# Reshaping a minibinder's interface with a thiol:disulfide interchange protein

The starting design, a 93-residue minibinder, sat against a gammaproteobacterial thiol:disulfide interchange protein mainly through its second helix and third strand. Every structure here was computed, and every verdict on binding came from a prediction of interface quality rather than an experiment.

Target: MRKSLFFSLFLCLALSGTVYAEENAAYSVLDKPVASAVQDNETVVEFFSFYCPPCYAFSQDYGIDKAIRESLPPGKKLVKYHAGFLGELGEELTRAWSVAMVLGVEDKVEPLLFDAVQKTRRLKSAEDIPGIFIRAGVYPGEYMRALASKEVAEMTEKQKRLFREYGVTGTPSVYVNGRYRIENSAFQADSVEAFRKSYVAAVNALTDRTDK

Starting design: MRLEEIIRELEELFRELSRRNPRKYRLVISNNGDPSKPKIRLIRSPEASPENDEEFEELRYLLLEYLKSGGYIVHAMINEEGEMVIAVAPRKR

From the helix, binder Leu64 rested on target Pro53 and Pro54, while binder Glu58 and Lys68 formed salt bridges with target Arg121 and Asp61. Along the strand and just beyond it, binder Ile78 and Glu80 made backbone hydrogen bonds with target Thr171 and Thr169. Each candidate was built on the baseline, the best design up to that point.

## 1. Positions 61 and 80

Phenylalanine in place of Tyr61 and threonine in place of Glu80 came out ahead in the prediction and became the baseline. Phe61 kept target Gln118 and also reached target Lys119. Thr80 preserved the backbone bond and extended its packing from target Phe85 to Phe163 and Thr169. A small, uncharged side chain may have suited those aromatic neighbours, though either substitution could have been responsible.

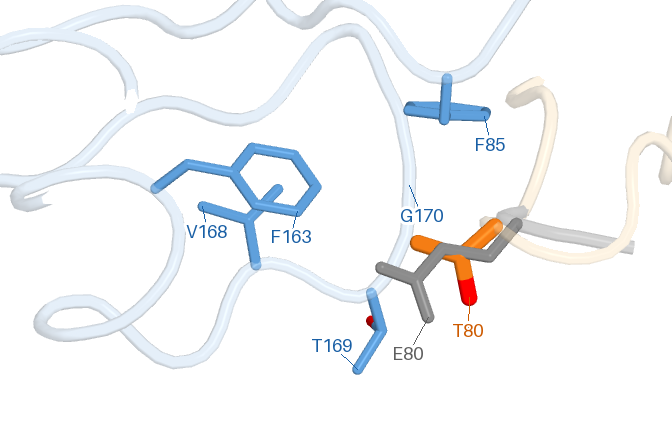
Threonine in place of Glu80 near target Phe85, Phe163 and Thr169, with the old side chain gray, the new one orange and target residues blue. In every panel, a dashed line is a polar contact in that particular model; a bond that most other predictions lack is treated as absent in the text.

## 2. Positions 75 and 78

Glutamine in place of His75, with valine in place of Ile78, was predicted to boost binding, and both were carried forward. Gln75 reproduced the histidine's hydrogen bond to the backbone of target Phe187. Val78 gave up target Cys52 but kept Pro54, Leu86 and the bond to Thr171. Such similar contacts left the gain unexplained.

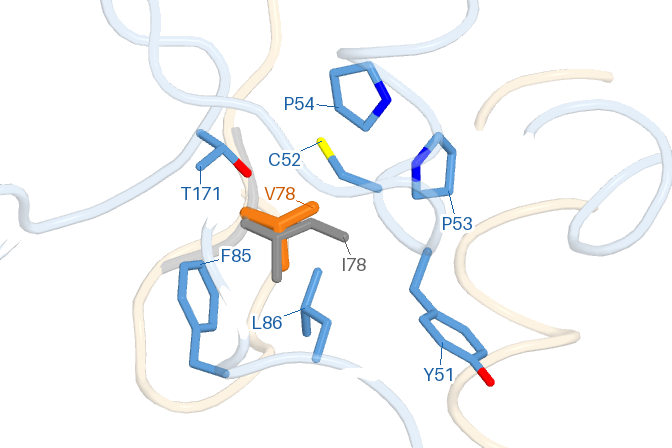
Valine in place of Ile78, beside target Cys52, Pro54, Leu86 and Thr171.

## 3. Positions 64 and 80

Isoleucine in place of Leu64 and tyrosine in place of Thr80 were together predicted to be neutral, so the baseline stood. Ile64 covered the same target prolines. Tyr80 lay against target Phe85 and Phe163 but lost the backbone bond to Thr169, perhaps an even trade.

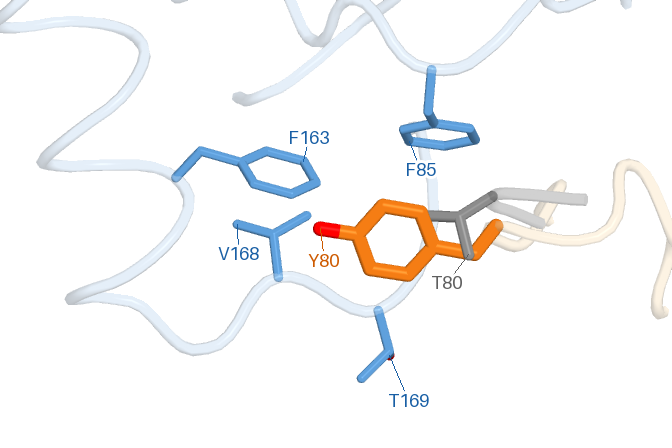
Tyrosine in place of Thr80, near target Phe85, Phe163 and Thr169.

## 4. Positions 64, 75 and 80

Phenylalanine in place of Leu64, proline in place of Gln75 and isoleucine in place of Thr80 came out behind in the prediction. The binder shifted: Phe64 stayed on the target prolines, but Pro75 exchanged target Phe187 for Asn184, and Ile80 lost its backbone bond to target Thr169. Proline fits poorly in most strands and may have disturbed this one.

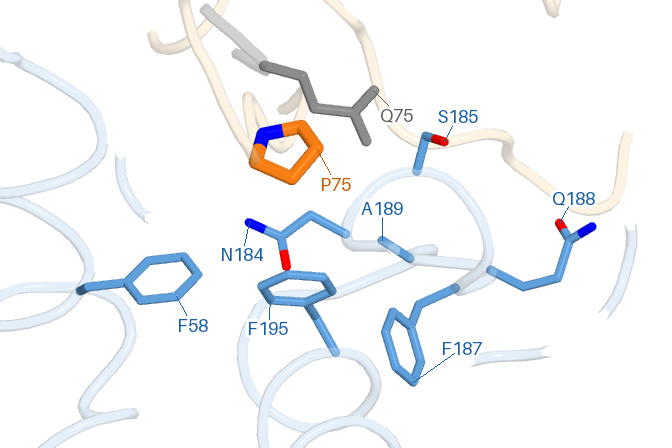
Proline in place of Gln75, with target Asn184, Phe187 and Phe195.

## 5. Positions 54, 65 and 73

With tyrosine in place of Glu54, glutamine in place of Glu65 and glutamine in place of Ile73, the candidate was far less likely to bind, by the model. Neither Tyr54 nor Gln65 held a stable contact. Ile73 had nestled against target Val192 and Phe195, whereas Gln73 turned to Asp190 and Ser191. Losing that hydrophobic packing probably outweighed any relief of repulsion between binder Glu65 and target Asp61.

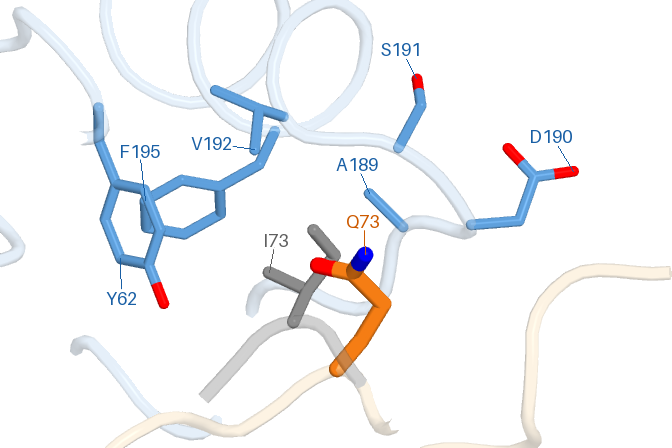
Glutamine in place of Ile73, near target Asp190, Ser191, Val192 and Phe195.

## 6. Positions 75, 78 and 80

Glutamate in place of Gln75, isoleucine in place of Val78 and asparagine in place of Thr80 were predicted to be strongly deleterious. The binder could not be placed reliably. Isoleucine had served at 78 before, so suspicion fell on the other two, particularly the charge introduced where Gln75 had met target Phe187 and Phe195.

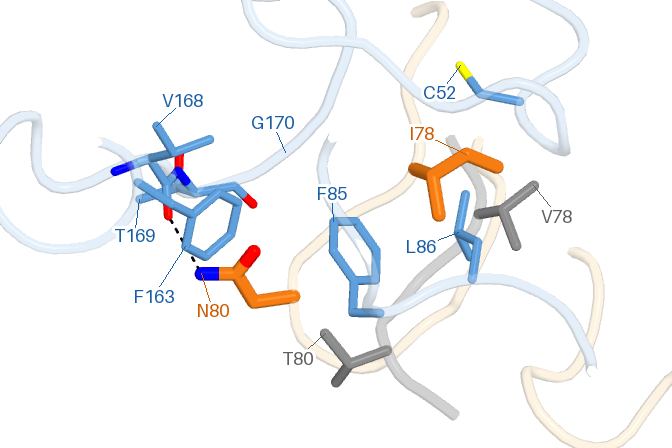
Isoleucine in place of Val78 and asparagine in place of Thr80, near target Phe85, Leu86 and Thr169.

## 7. Positions 51, 64 and 80

Proline in place of Glu51, phenylalanine in place of Leu64 and isoleucine in place of Thr80 were predicted to be beneficial, giving a new baseline. Pro51 only grazed target Phe85, while binder Asn52 gained a hydrogen bond to the backbone of target Gly87. The larger Phe64 added target Ala57 to the prolines, and Ile80 kept its backbone bond. Those last two substitutions also appeared in candidate 4, which pointed to Pro75 as the trouble there, unless Pro51 made the difference here.

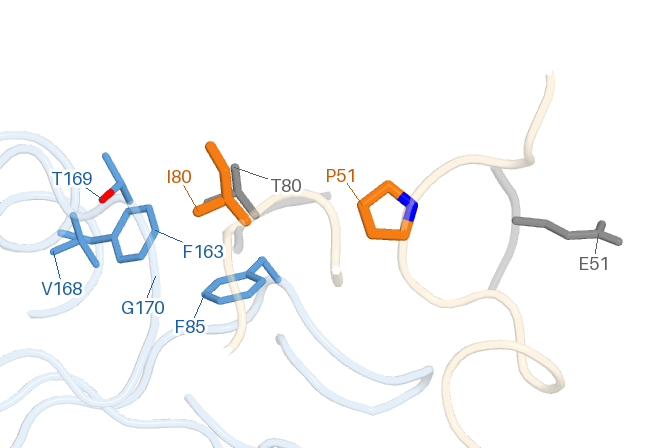
Isoleucine in place of Thr80 and proline in place of Glu51, with target Phe85 and Thr169.

## 8. Positions 39 and 78

Glutamate in place of Lys39 and proline in place of Val78 were predicted to diminish binding sharply. No dependable arrangement emerged. Lys39 had merely brushed target Ser185, but Val78 had paired with the backbone of target Thr171. Proline lacks the amide hydrogen used in strand pairing, making it the likelier cause.

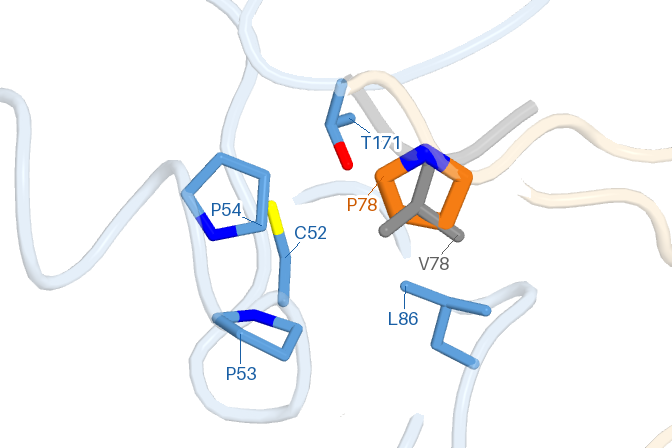
Proline in place of Val78, beside target Pro54, Leu86 and Thr171.

## 9. Positions 63, 74 and 80

Valine in place of Leu63, leucine in place of Val74 and threonine in place of Ile80 made binding more likely, by the model, and this became the baseline. Position 63 stayed off the interface, and Thr80 matched the isoleucine's contacts. Leu74 restored a backbone bond to target Tyr62 that candidate 7 had lost, while binder Ile73 regained target Ser191 and Val192. Better seating of this end of the strand may have helped.

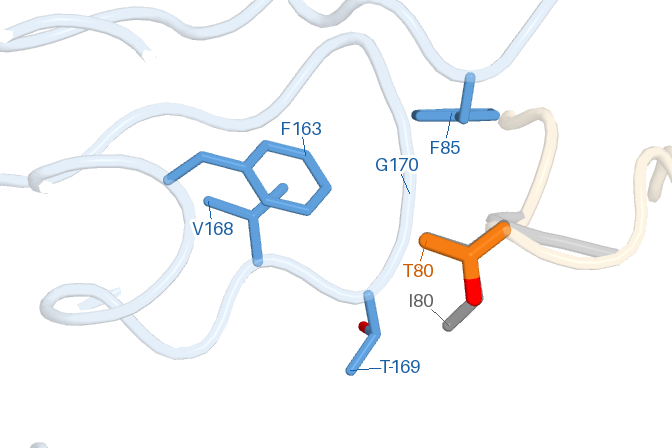
Threonine in place of Ile80, near target Phe85, Phe163 and Thr169.

## 10. Positions 52, 73 and 77

Serine in place of Asn52, leucine in place of Ile73 and serine in place of Met77 came out far behind in the prediction. The model found no convincing placement. Ile73 had fitted among target Tyr62, Val192 and Phe195, and Met77 had covered target Gly170 and Thr171. Altered branching or lost bulk could have hurt, as could the change at 52.

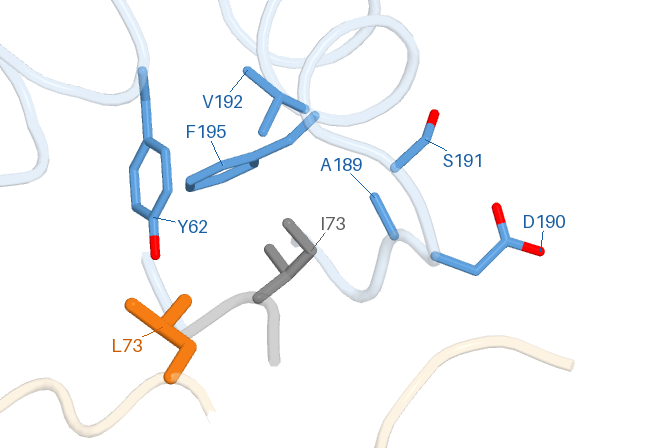
Leucine in place of Ile73, overlaid on the earlier pose, near target Tyr62, Val192 and Phe195.

## 11. Positions 52 and 60

The prediction fell steeply with serine in place of Asn52 and histidine in place of Arg60. The originals had only skimmed the target, Asn52 at Phe85 and Arg60 at Pro53 and Leu86. Neither replacement kept a stable contact, and the binder shifted. These light contacts hardly accounted for so large a loss.

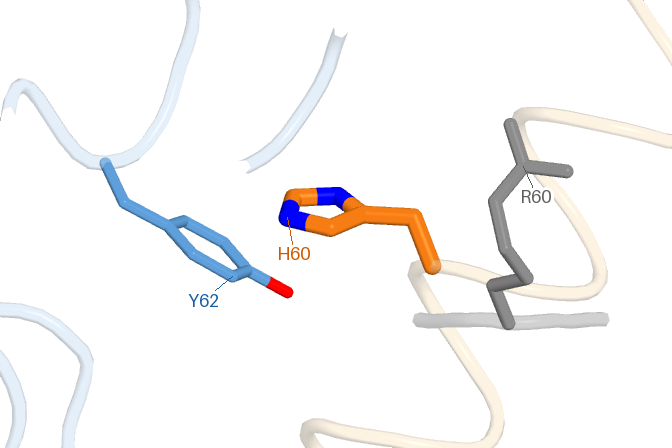
Histidine in place of Arg60, with the old binder overlaid on the new pose and target Tyr62 drawn.

## 12. Positions 68 and 72

Arginine in place of Lys68 and arginine in place of Tyr72 left the candidate much less likely to bind, by the model. Its position on the target was uncertain. Lys68 had formed a salt bridge with target Asp61, and Tyr72 had lightly met target Tyr62. Arginine preserved the charge at 68, so its shape, or the loss of the tyrosine, may have mattered.

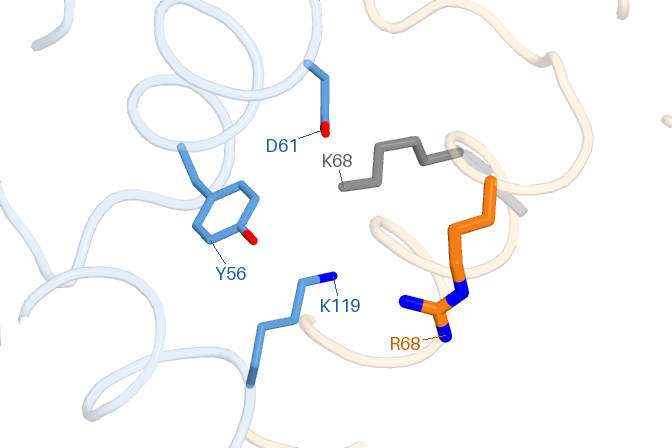
Arginine in place of Lys68, overlaid on the earlier pose, near target Tyr56, Asp61 and Lys119.

## 13. Positions 78 and 79

Leucine in place of Val78 and isoleucine in place of Asn79 were predicted to be deleterious. Leu78 left target Pro54 and Leu86 for Thr169 and Gly170, losing the bond to Thr171, while Ile79 settled on target Phe85 and Leu86. The strand appeared to have slipped, perhaps drawn along by the new hydrophobic side chain at 79.

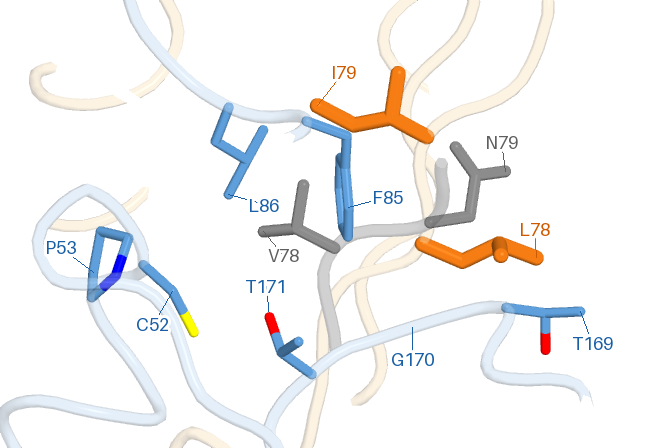
Leucine in place of Val78 and isoleucine in place of Asn79, with target Phe85, Leu86, Thr169 and Thr171.

## 14. Positions 61 and 74

Tyrosine in place of Phe61 and phenylalanine in place of Leu74 left predicted binding about level, and neither was kept. Tyr61 lost target Tyr51 but retained Pro53, Gln118 and Arg121. Phe74 moved onto target Val192 and Phe195, while binder Ile73 left Val192 and took over the backbone bond to target Tyr62. The neighbours seemed largely to have swapped roles.

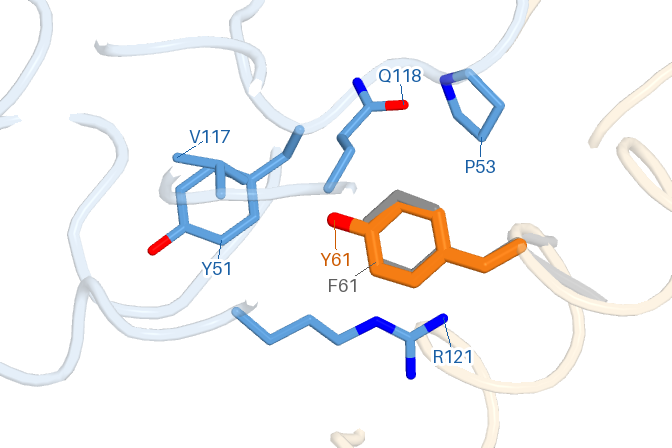
Tyrosine in place of Phe61, among target Tyr51, Pro53, Gln118 and Arg121.

## 15. Positions 52, 57 and 60

Serine in place of Asn52, serine in place of Glu57 and histidine in place of Arg60 were predicted to diminish binding greatly. Ser57 scarcely reached target Tyr51, where the longer glutamate had rested, and the binder shifted, although His60 met target Pro53. Every candidate carrying Ser52 had fared badly, hinting that the asparagine supported its loop, but it was never changed alone.

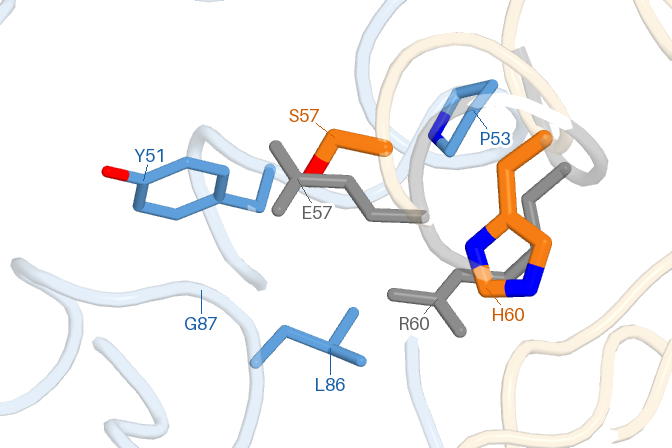
Histidine in place of Arg60 and serine in place of Glu57, near target Tyr51, Pro53 and Leu86.

## 16. Positions 58 and 64

Tryptophan in place of Glu58, with histidine in place of Phe64, finished far behind in the prediction. The binder adopted a different pose. Trp58 offered nothing to replace the salt bridge with target Arg121, and His64 abandoned target Pro53, Pro54 and Ala57 for a backbone bond to Tyr62. A polar ring probably suited that nonpolar patch poorly.

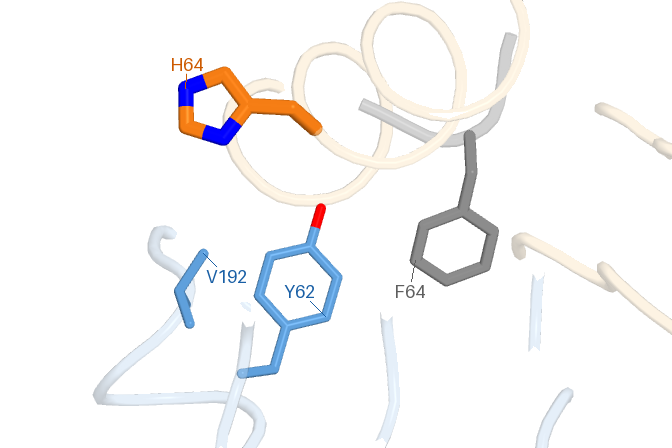
Histidine in place of Phe64, with the old binder overlaid on the new pose and target Tyr62 and Val192 drawn.

## 17. Positions 58, 76 and 78

Histidine in place of Glu58, glycine in place of Ala76 and aspartate in place of Val78 made binding less likely, by the model. His58 lost the salt bridge to target Arg121, and Gly76 had no methyl group to rest on target Pro54. As the binder shifted, Asp78 hydrogen-bonded to target Thr169 and Gly170, apparently a poor exchange for valine's packing and backbone bond.

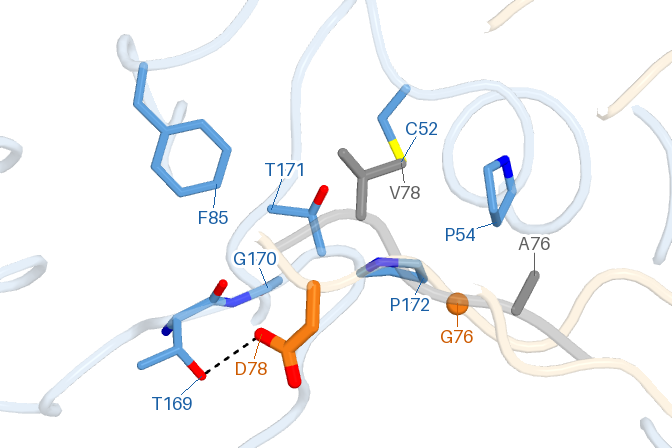
Aspartate in place of Val78 and glycine in place of Ala76, with target Pro54, Thr169, Gly170 and Thr171.

## The final design and what the target asked for

Candidate 9 was the best overall, far ahead of the start in the prediction and with a confidently modelled interface. Its substitutions were Pro51, Phe61, Val63, Phe64, Leu74, Gln75, Val78 and Thr80.

Final design: MRLEEIIRELEELFRELSRRNPRKYRLVISNNGDPSKPKIRLIRSPEASPPNDEEFEELRFLVFEYLKSGGYILQAMVNTEGEMVIAVAPRKR

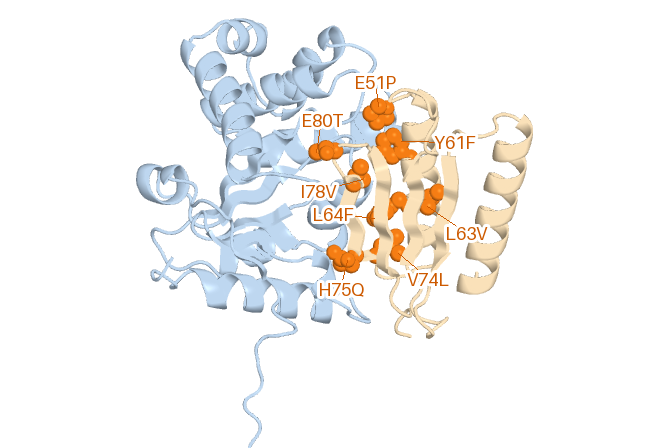
The whole final complex, with the target pale blue, the binder pale orange and side chains that differ from the start as orange spheres.

The predictions favored a binder strand paired with target Thr169 and Thr171. That meant valine or isoleucine at binder position 78, against target Pro54 and Leu86, and an uncharged residue such as threonine at 80, beside target Phe85. Alanine at 76 and methionine at 77 filled out the packing. The strand's other end did well with glutamine at 75 and a hydrophobic side chain, usually Ile73, on target Val192 and Phe195.

On the helix, the predictions favored an aromatic ring at 61, near target Gln118, and a hydrophobic residue at 64, over the target prolines, flanked by binder Glu58 and Lys68 opposite target Arg121 and Asp61. Since substitutions always came in groups, the warnings remained inferences: avoid proline or acidic residues at binder positions 75 and 78, polar residues at 64 and 73, and casual changes to lightly engaged residues such as binder Asn52 and Arg60.